A phenylalanine on a target helix, with several binder side chains gathered around its ring, was the landmark of this site. The target was a bacterial NIPSNAP domain-containing protein, and the binder a 75-residue minibinder. All structures and binding effects here were predicted by computer, and none should be taken as an experimental result.

Target sequence: MIYLHVTVKVQRGKMKEWTKIFEEKLLPAMNKHGQRLIGAWKTSVGPYDEVIDLYAFEDFTEFQKIREKLFNDPQIQEWLPKIYEITGPEESKILTPLGYGELTS

Starting binder: MLSREEREAAYERIADGFRRELREKVPEGSLSYRIKRRWFDGFAKLVIQHALEENSEAELRKELRSFFNTLLASQ

The predicted pose of the binder on its target:
Amino acid sequence: MIYLHVTVKVQRGKMKEWTKIFEEKLLPAMNKHGQRLIGAWKTSVGPYDEVIDLYAFEDFTEFQKIREKLFNDPQIQEWLPKIYEITGPEESKILTPLGYGELTS
Amino acid sequence: MLSREEREAAYERIADGFRRELREKVPEGSLSYRIKRRWFDGFAKLVIQHALEENSEAELRKELRSFFNTLLASQ
């Protein structure tokens, strides 16, 4: 297993709009193509207007295949302009498990 | 035999080649360009770091070409 850790900076005042778009438009498309959301958090203490998403993939090959499928998804394409209007560039990392904690593999 | 720093620079030049190709094929002021460029840059950053860990320029070229072709085929 590898994990994709994404930090999203949401424009001030747009958090409700962001979470609605994510839940109603982005997440169904992700589920359709097998991008597994482990969790999504809003930063409550720390930097304002920040969301953290964590996704799981079997390996980097699966990650690449799913990224290509998502790019070709019409619902993703339809909503990208709005997403880019209300968020800044995301920051992403690929993580490998250390073998301890609740996500151990 | 190249150092990690030298390999990273070489891999970034490879990605820059794809960025130049994108500018040649998609109008740089268009929404399509901005979307494709943002997706390419995000993907390339991760693929370069992955290739540095595995010391595989050949894998990098294959992965970047595949993803880039997907971006260009999308309308």
């Amino acid at each position: 297993m590898i994990y994709l850790h994404v930090t999203v900076k949401v424009q001030r005042g747009k958090m409700k709009e962001w979470t609605k778009i994510f839940e109603e438009k982005l997440l169904p498309a992700m589920n359709k193509h097998g991008q597994r959301l482990i969790g999504a958090w809003k930063t409550s203490v720390g930097p304002y207007d920040e969301v953290i998403d964590l996704y799981a993939f079997e390996d980097f090959t699966e990650f690449q295949k799913i990224r290509e499928k998502l790019f070709n998804d019409p619902q993703i394409q339809e909503w990208l302009p709005k997403i880019y209007e209300i968020t800044g560039p995301e920051e992403s990392k690929i993580l490998t498990p250390l073998g301890y904690g609740e996500l151990t593999s | 035999m190249l150092s990690r720093e030298e390999r990273e620079a070489a891999y970034e030049r490879i990605a820059d080649g794809f960025r130049r190709e994108l500018r040649e094929k998609v109008p740089e002021g268009s929404l399509s360009y901005r979307i494709k460029r943002r997706w390419f840059d995000g993907f390339a950053k991760l693929v370069i770091q992955h290739a540095l860990e595995e010391n595989s320029e050949a894998e990098l070229r294959k992965e970047l070409r595949s993803f880039f072709n997907t971006l260009l085929a999308s309308q």

That phenylalanine, the target's F71, lay in a mainly helical surface running from F60 to Y84, bordered by a loop at G88 and a strand at S92 to I94. The binder approached with its second and third helices. Swaps always refer to the binder, and each design was built on and compared with the incumbent, the best so far.

## Design 1: R38H

The binder's R38, in helix 2, lay against the target's Y84 and hydrogen-bonded to the G88 backbone. With R38H, predicted affinity fell far below the incumbent's. Histidine kept the Y84 contact but lost the bond, probably for lack of reach.

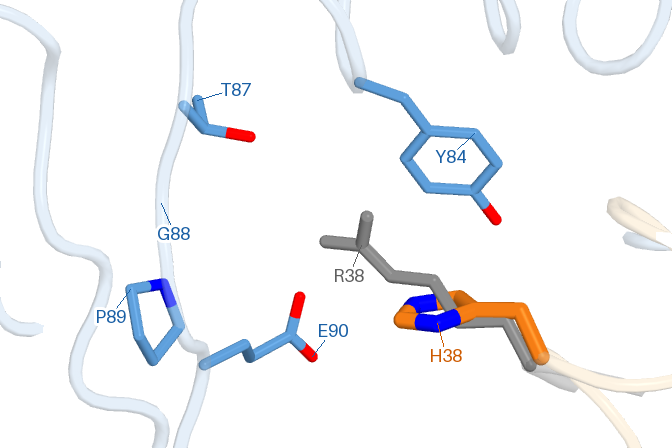
R38H near the target's Y84 and G88, with the old side chain gray, the new one orange and target residues blue. The close-ups each come from a single predicted structure, whose polar contacts are dashed; the text counts only contacts that most of the models share.

## Design 2: R38M

R38M replaced the same arginine, with its Y84 and G88 contacts, by a flexible, nonpolar side chain. Given this swap, the binder was expected to bind worse. Methionine also touched only Y84, suggesting that arginine's charged, hydrogen-bonding tip mattered.

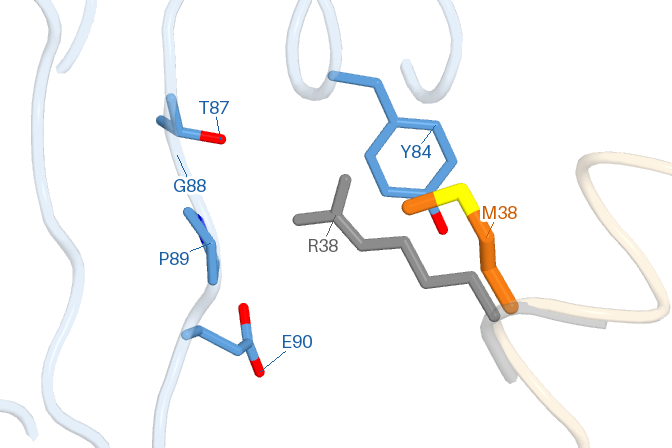
R38M beside the target's Y84 and G88.

## Design 3: K36H

The binder's K36, in helix 2, rested on the target's F71. Following K36H, it was predicted to bind less tightly. Histidine still met F71, but the binder's W39 lost the target's I76 while R38 gained bonds to T87. These mixed changes offered no clear explanation.

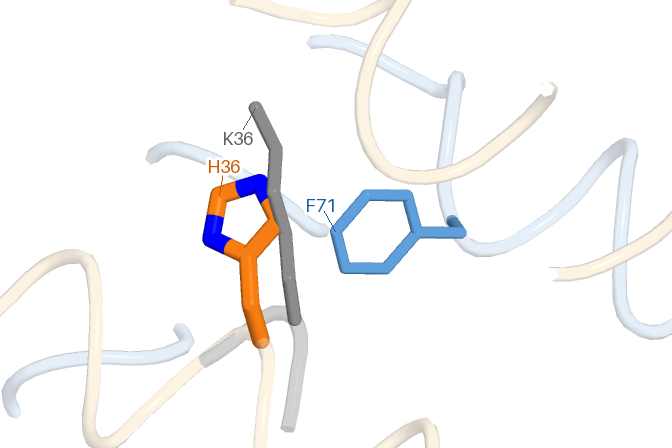
K36H beside the target's F71.

## Design 4: K45R

The binder's K45, in helix 2, only grazed the target's S92. The K45R variant roughly matched the incumbent in predicted affinity and was not kept. Arginine found no lasting partner, consistent with a peripheral position.

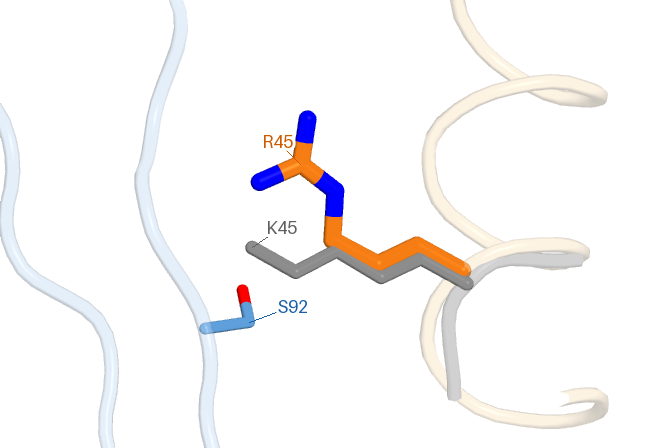
K45R near the target's S92.

## Design 5: R38Q/L71K

The binder's R38 contacted the target's Y84 and G88, while its L71, in helix 3, leaned on the target's F71. Given R38Q/L71K, it was expected to bind far worse. No reliable binding arrangement emerged. Shortening the arginine or placing a charge by the aromatic ring could each have contributed.

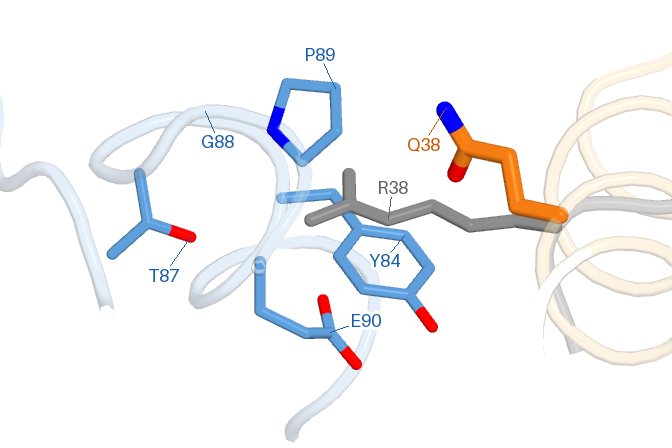
R38Q laid onto the earlier design's pose, near the target's Y84 and G88.

## Design 6: L46F/F67L

The binder's L46, in helix 2, nestled against the target's F63, S92, K93 and I94; its F67, in helix 3, lay along the target's R67 and E68. Following L46F/F67L, predicted binding was much weaker. The complex could not be modelled with confidence. Both positions stayed hydrophobic, so shape may have been the problem at either.

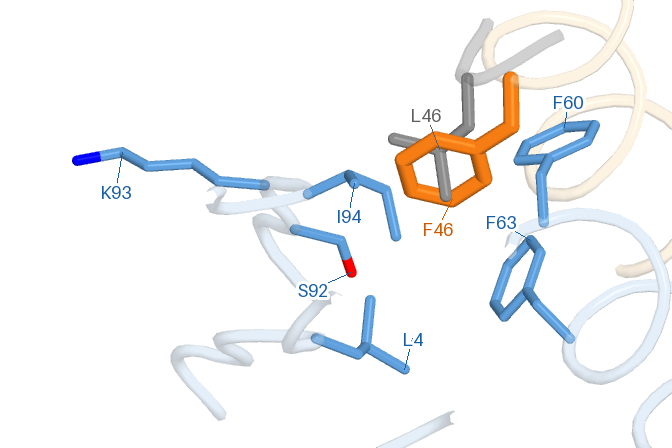
L46F among the target's F63, S92, K93 and I94.

## Design 7: F43H/V47A

In helix 2, the binder's F43 touched the target's F63 and Q64, and its V47 touched F60. The F43H/V47A variant rose in predicted affinity and became the incumbent. H43 added a contact with F60 and a hydrogen bond to Q64. A47 still met F60, now joined by the binder's L46. Alanine may have let the helix settle closer, though neither swap was tested alone.

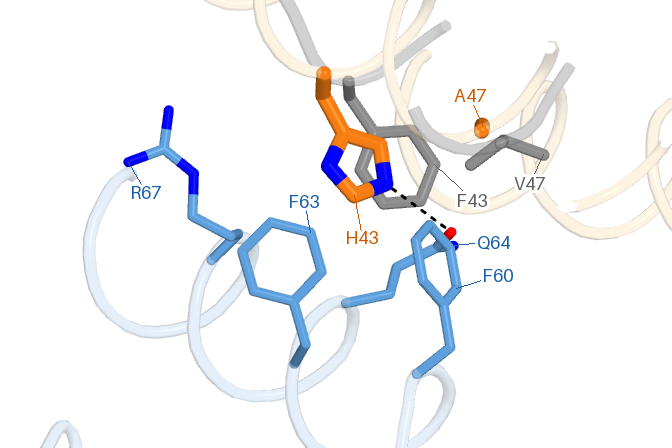
F43H/V47A facing the target's F60, F63 and Q64.

## Design 8: L46H/A47T

The binder's L46 now touched the target's F60, F63 and S92, and A47 touched F60. Given L46H/A47T, it was expected to bind far worse. H46 hydrogen-bonded to S92, but T47 scarcely reached F60, and the binder's H43 lost F60, F63 and its Q64 bond. Added polarity plausibly suited this aromatic patch poorly.

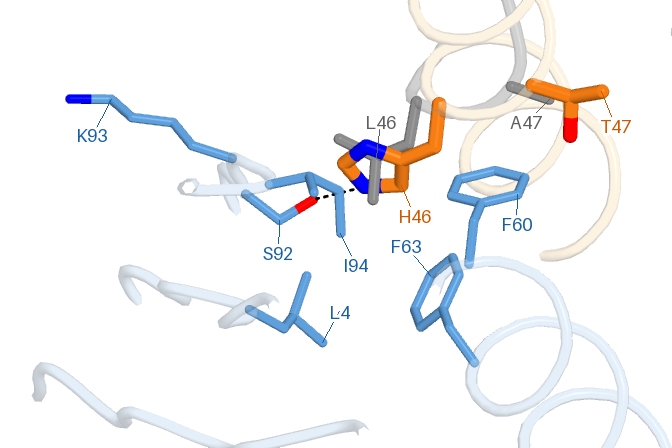
L46H/A47T near the target's F60, F63 and S92.

## Design 9: R38Y/S74T

In the incumbent, R38 hydrogen-bonded to the target backbone at Y84, T87 and G88, and the binder's loop residue S74 touched the target's F71. Following R38Y/S74T, predicted binding was looser. Y38 stayed against Y84 and bonded to the target's E90 backbone, while T74 added N72 and Q77. These gains apparently failed to replace arginine's bonds, although threonine could have shared the blame.

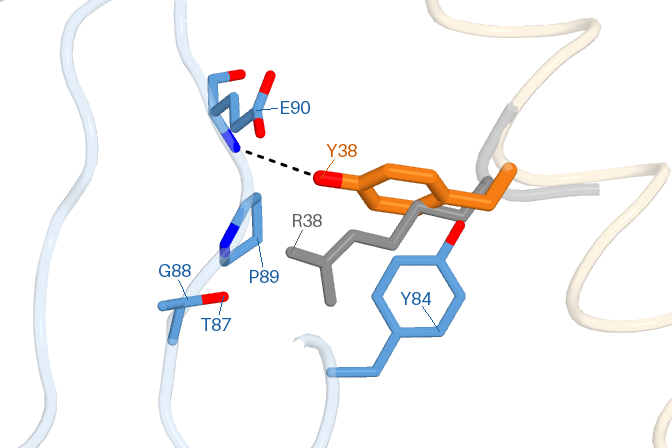
R38Y beside the target's Y84, G88 and E90.

## Design 10: S66R

The binder's S66, in helix 3, hydrogen-bonded to the target's E68. The S66R variant fell far below the incumbent in predicted affinity. Arginine formed a salt bridge with E68, but the binder's I35 lost the target's F71, and H43 lost F60 and F63. Accommodating the longer side chain probably disturbed packing worth more than the charge pair.

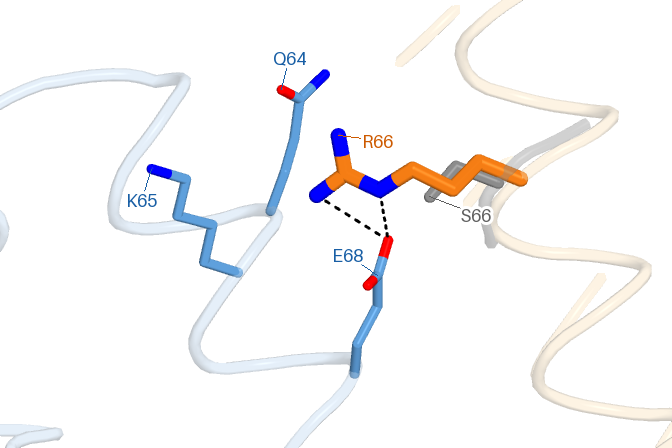
S66R beside the target's E68.

## Design 11: L31T/H43F

The binder's L31, in helix 2, touched the target's P81, while H43 met F60 and F63 and bonded to Q64. Given L31T/H43F, it was expected to bind better, and this design became the incumbent. T31 made no persistent contact. F43 touched the same residues as histidine without the hydrogen bond, and the binder's W39 regained the target's I76. Neither the bond nor the P81 contact seemed essential, but the credit could not be divided.

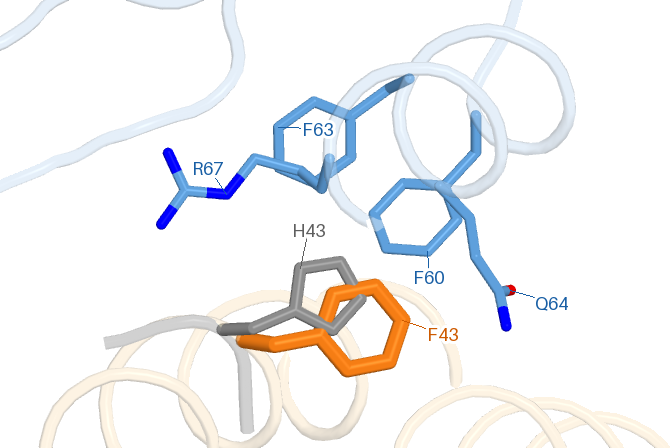
H43F against the target's F60, F63 and Q64.

## Design 12: E63R

The binder's E63, in helix 3, touched the target's F60 and Q64, bonding to Q64 through its backbone. Following E63R, the binder was predicted to bind more tightly, and the swap was carried forward. Arginine kept those contacts and added hydrogen bonds to the target's T61 and Q64. Its reach and donor groups likely helped, as perhaps did removing a negative charge near the target's E68.

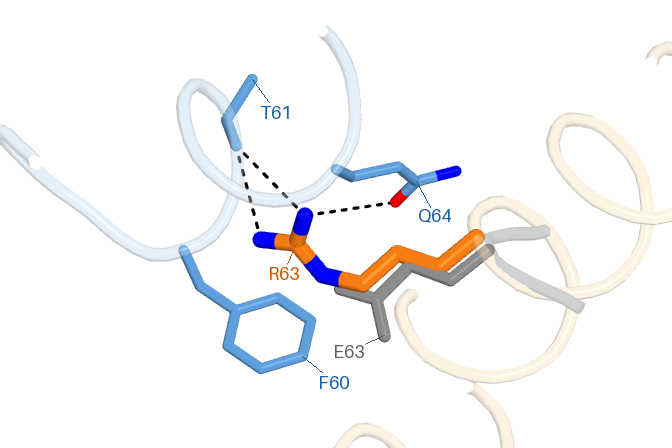
E63R beside the target's F60, T61 and Q64.

## Design 13: F43G/R63N

The binder's F43 covered the target's F60, F63 and Q64, and R63 bonded to T61 and Q64. The F43G/R63N variant had lower predicted affinity than the incumbent. Glycine merely brushed the target's R67, while asparagine retained only the Q64 contact and backbone bond. Lost aromatic packing, lost hydrogen bonds or glycine's poor fit to a helix could explain the decline.

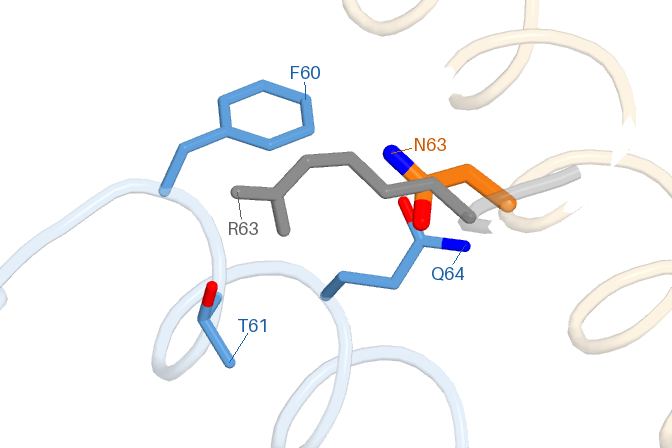
R63N near the target's F60, T61 and Q64.

## Design 14: L71M

The binder's L71 leaned on the target's F71. Given L71M, it was expected to bind about as well, and the incumbent stayed. Methionine preserved the contact, suggesting that a similarly sized hydrophobic side chain sufficed.

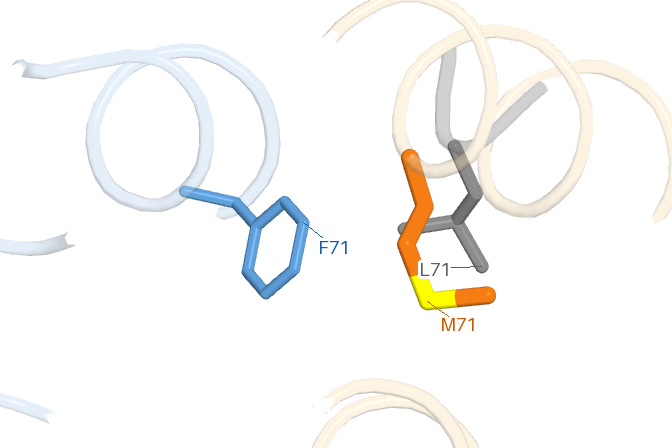
L71M against the target's F71.

## Design 15: A47R/S74G

The binder's A47 touched the target's F60, and its S74 touched F71. Following A47R/S74G, predicted binding weakened. R47 still met F60, but G74 hardly reached F71, and the binder's R63 lost F60 and its side-chain bonds to T61 and Q64. The new arginine may have displaced R63, though glycine's part remained unresolved.

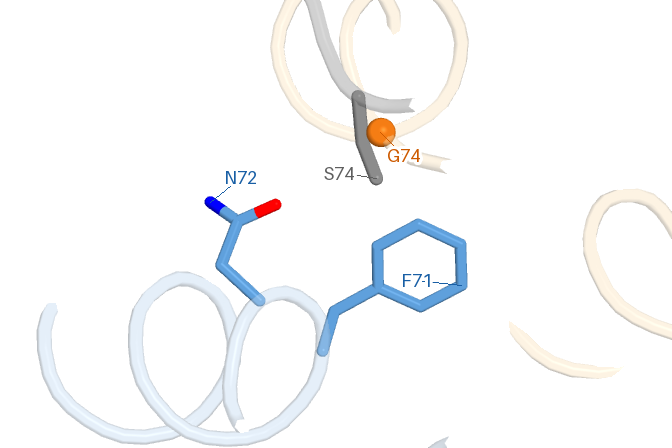
S74G near the target's F71 and N72.

## Design 16: W39D/L71M

The binder's W39, in helix 2, sat among the target's R67, L70, F71, I76 and L80 and hydrogen-bonded to Y84; its L71 touched F71. The W39D/L71M variant dropped far below the incumbent in predicted affinity. The binder shifted, with D39 bonding to the target's T61 and M71 left without a stable partner. Since L71M alone had been about neutral, the likely cause was putting a small, charged residue where tryptophan had filled a hydrophobic pocket.

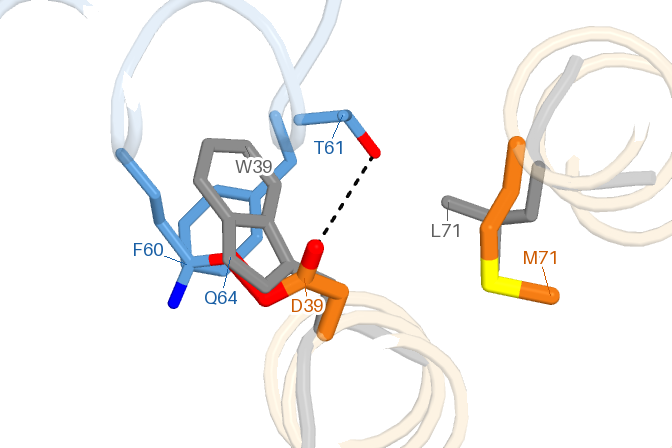
W39D/L71M, with the old binder laid onto the new pose, near the target's F60, T61 and Q64.

## Design 17: F43N/L46A

The binder's F43 and L46 shared the target's F60 and F63, with L46 extending to the strand. Given F43N/L46A, it was expected to bind far worse. N43 bonded to the target's R67 instead, and A46 kept only F63 and I94. Together, the smaller side chains probably left the aromatic patch poorly covered.

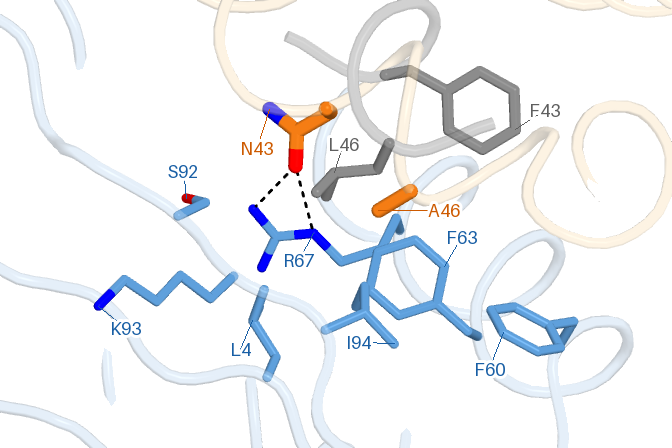
F43N/L46A near the target's F60, F63, R67 and I94.

## The final design

Design 12 was the overall best, carrying L31T/V47A/E63R, with position 43 back at phenylalanine. Its interface was modelled confidently, and its predicted binding was far better than the starting binder's.

Final binder: MLSREEREAAYERIADGFRRELREKVPEGSTSYRIKRRWFDGFAKLAIQHALEENSEAELRKRLRSFFNTLLASQ

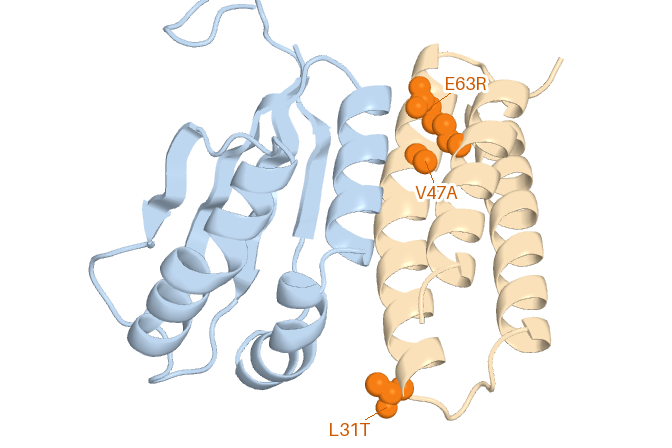
The final complex, with the target pale blue, the binder pale orange and side chains that differ from the start as orange spheres.

## What the target wanted

The predictions favored hydrophobic cover over two patches. Around the target's F71, L80 and Y84, the binder's W39 appeared to be the anchor, accompanied by I35, K36 and leucine or methionine at 71. Over the target's F60 and F63, the best designs had a ring at binder position 43, leucine at 46 and alanine at 47, although these preferences came from paired swaps.

At the edges, the predictions favored arginine at binder position 63, bonding to the target's T61 and Q64, and serine over arginine at 66, facing E68. They also favored keeping the binder's R38 beside Y84, even though its hydrogen bonds came and went and were absent from the final model. They argued against histidine at binder position 36, aspartate at 39, shrinking 43 and 46 together, and gaining a hydrogen bond or salt bridge at the expense of hydrophobic packing.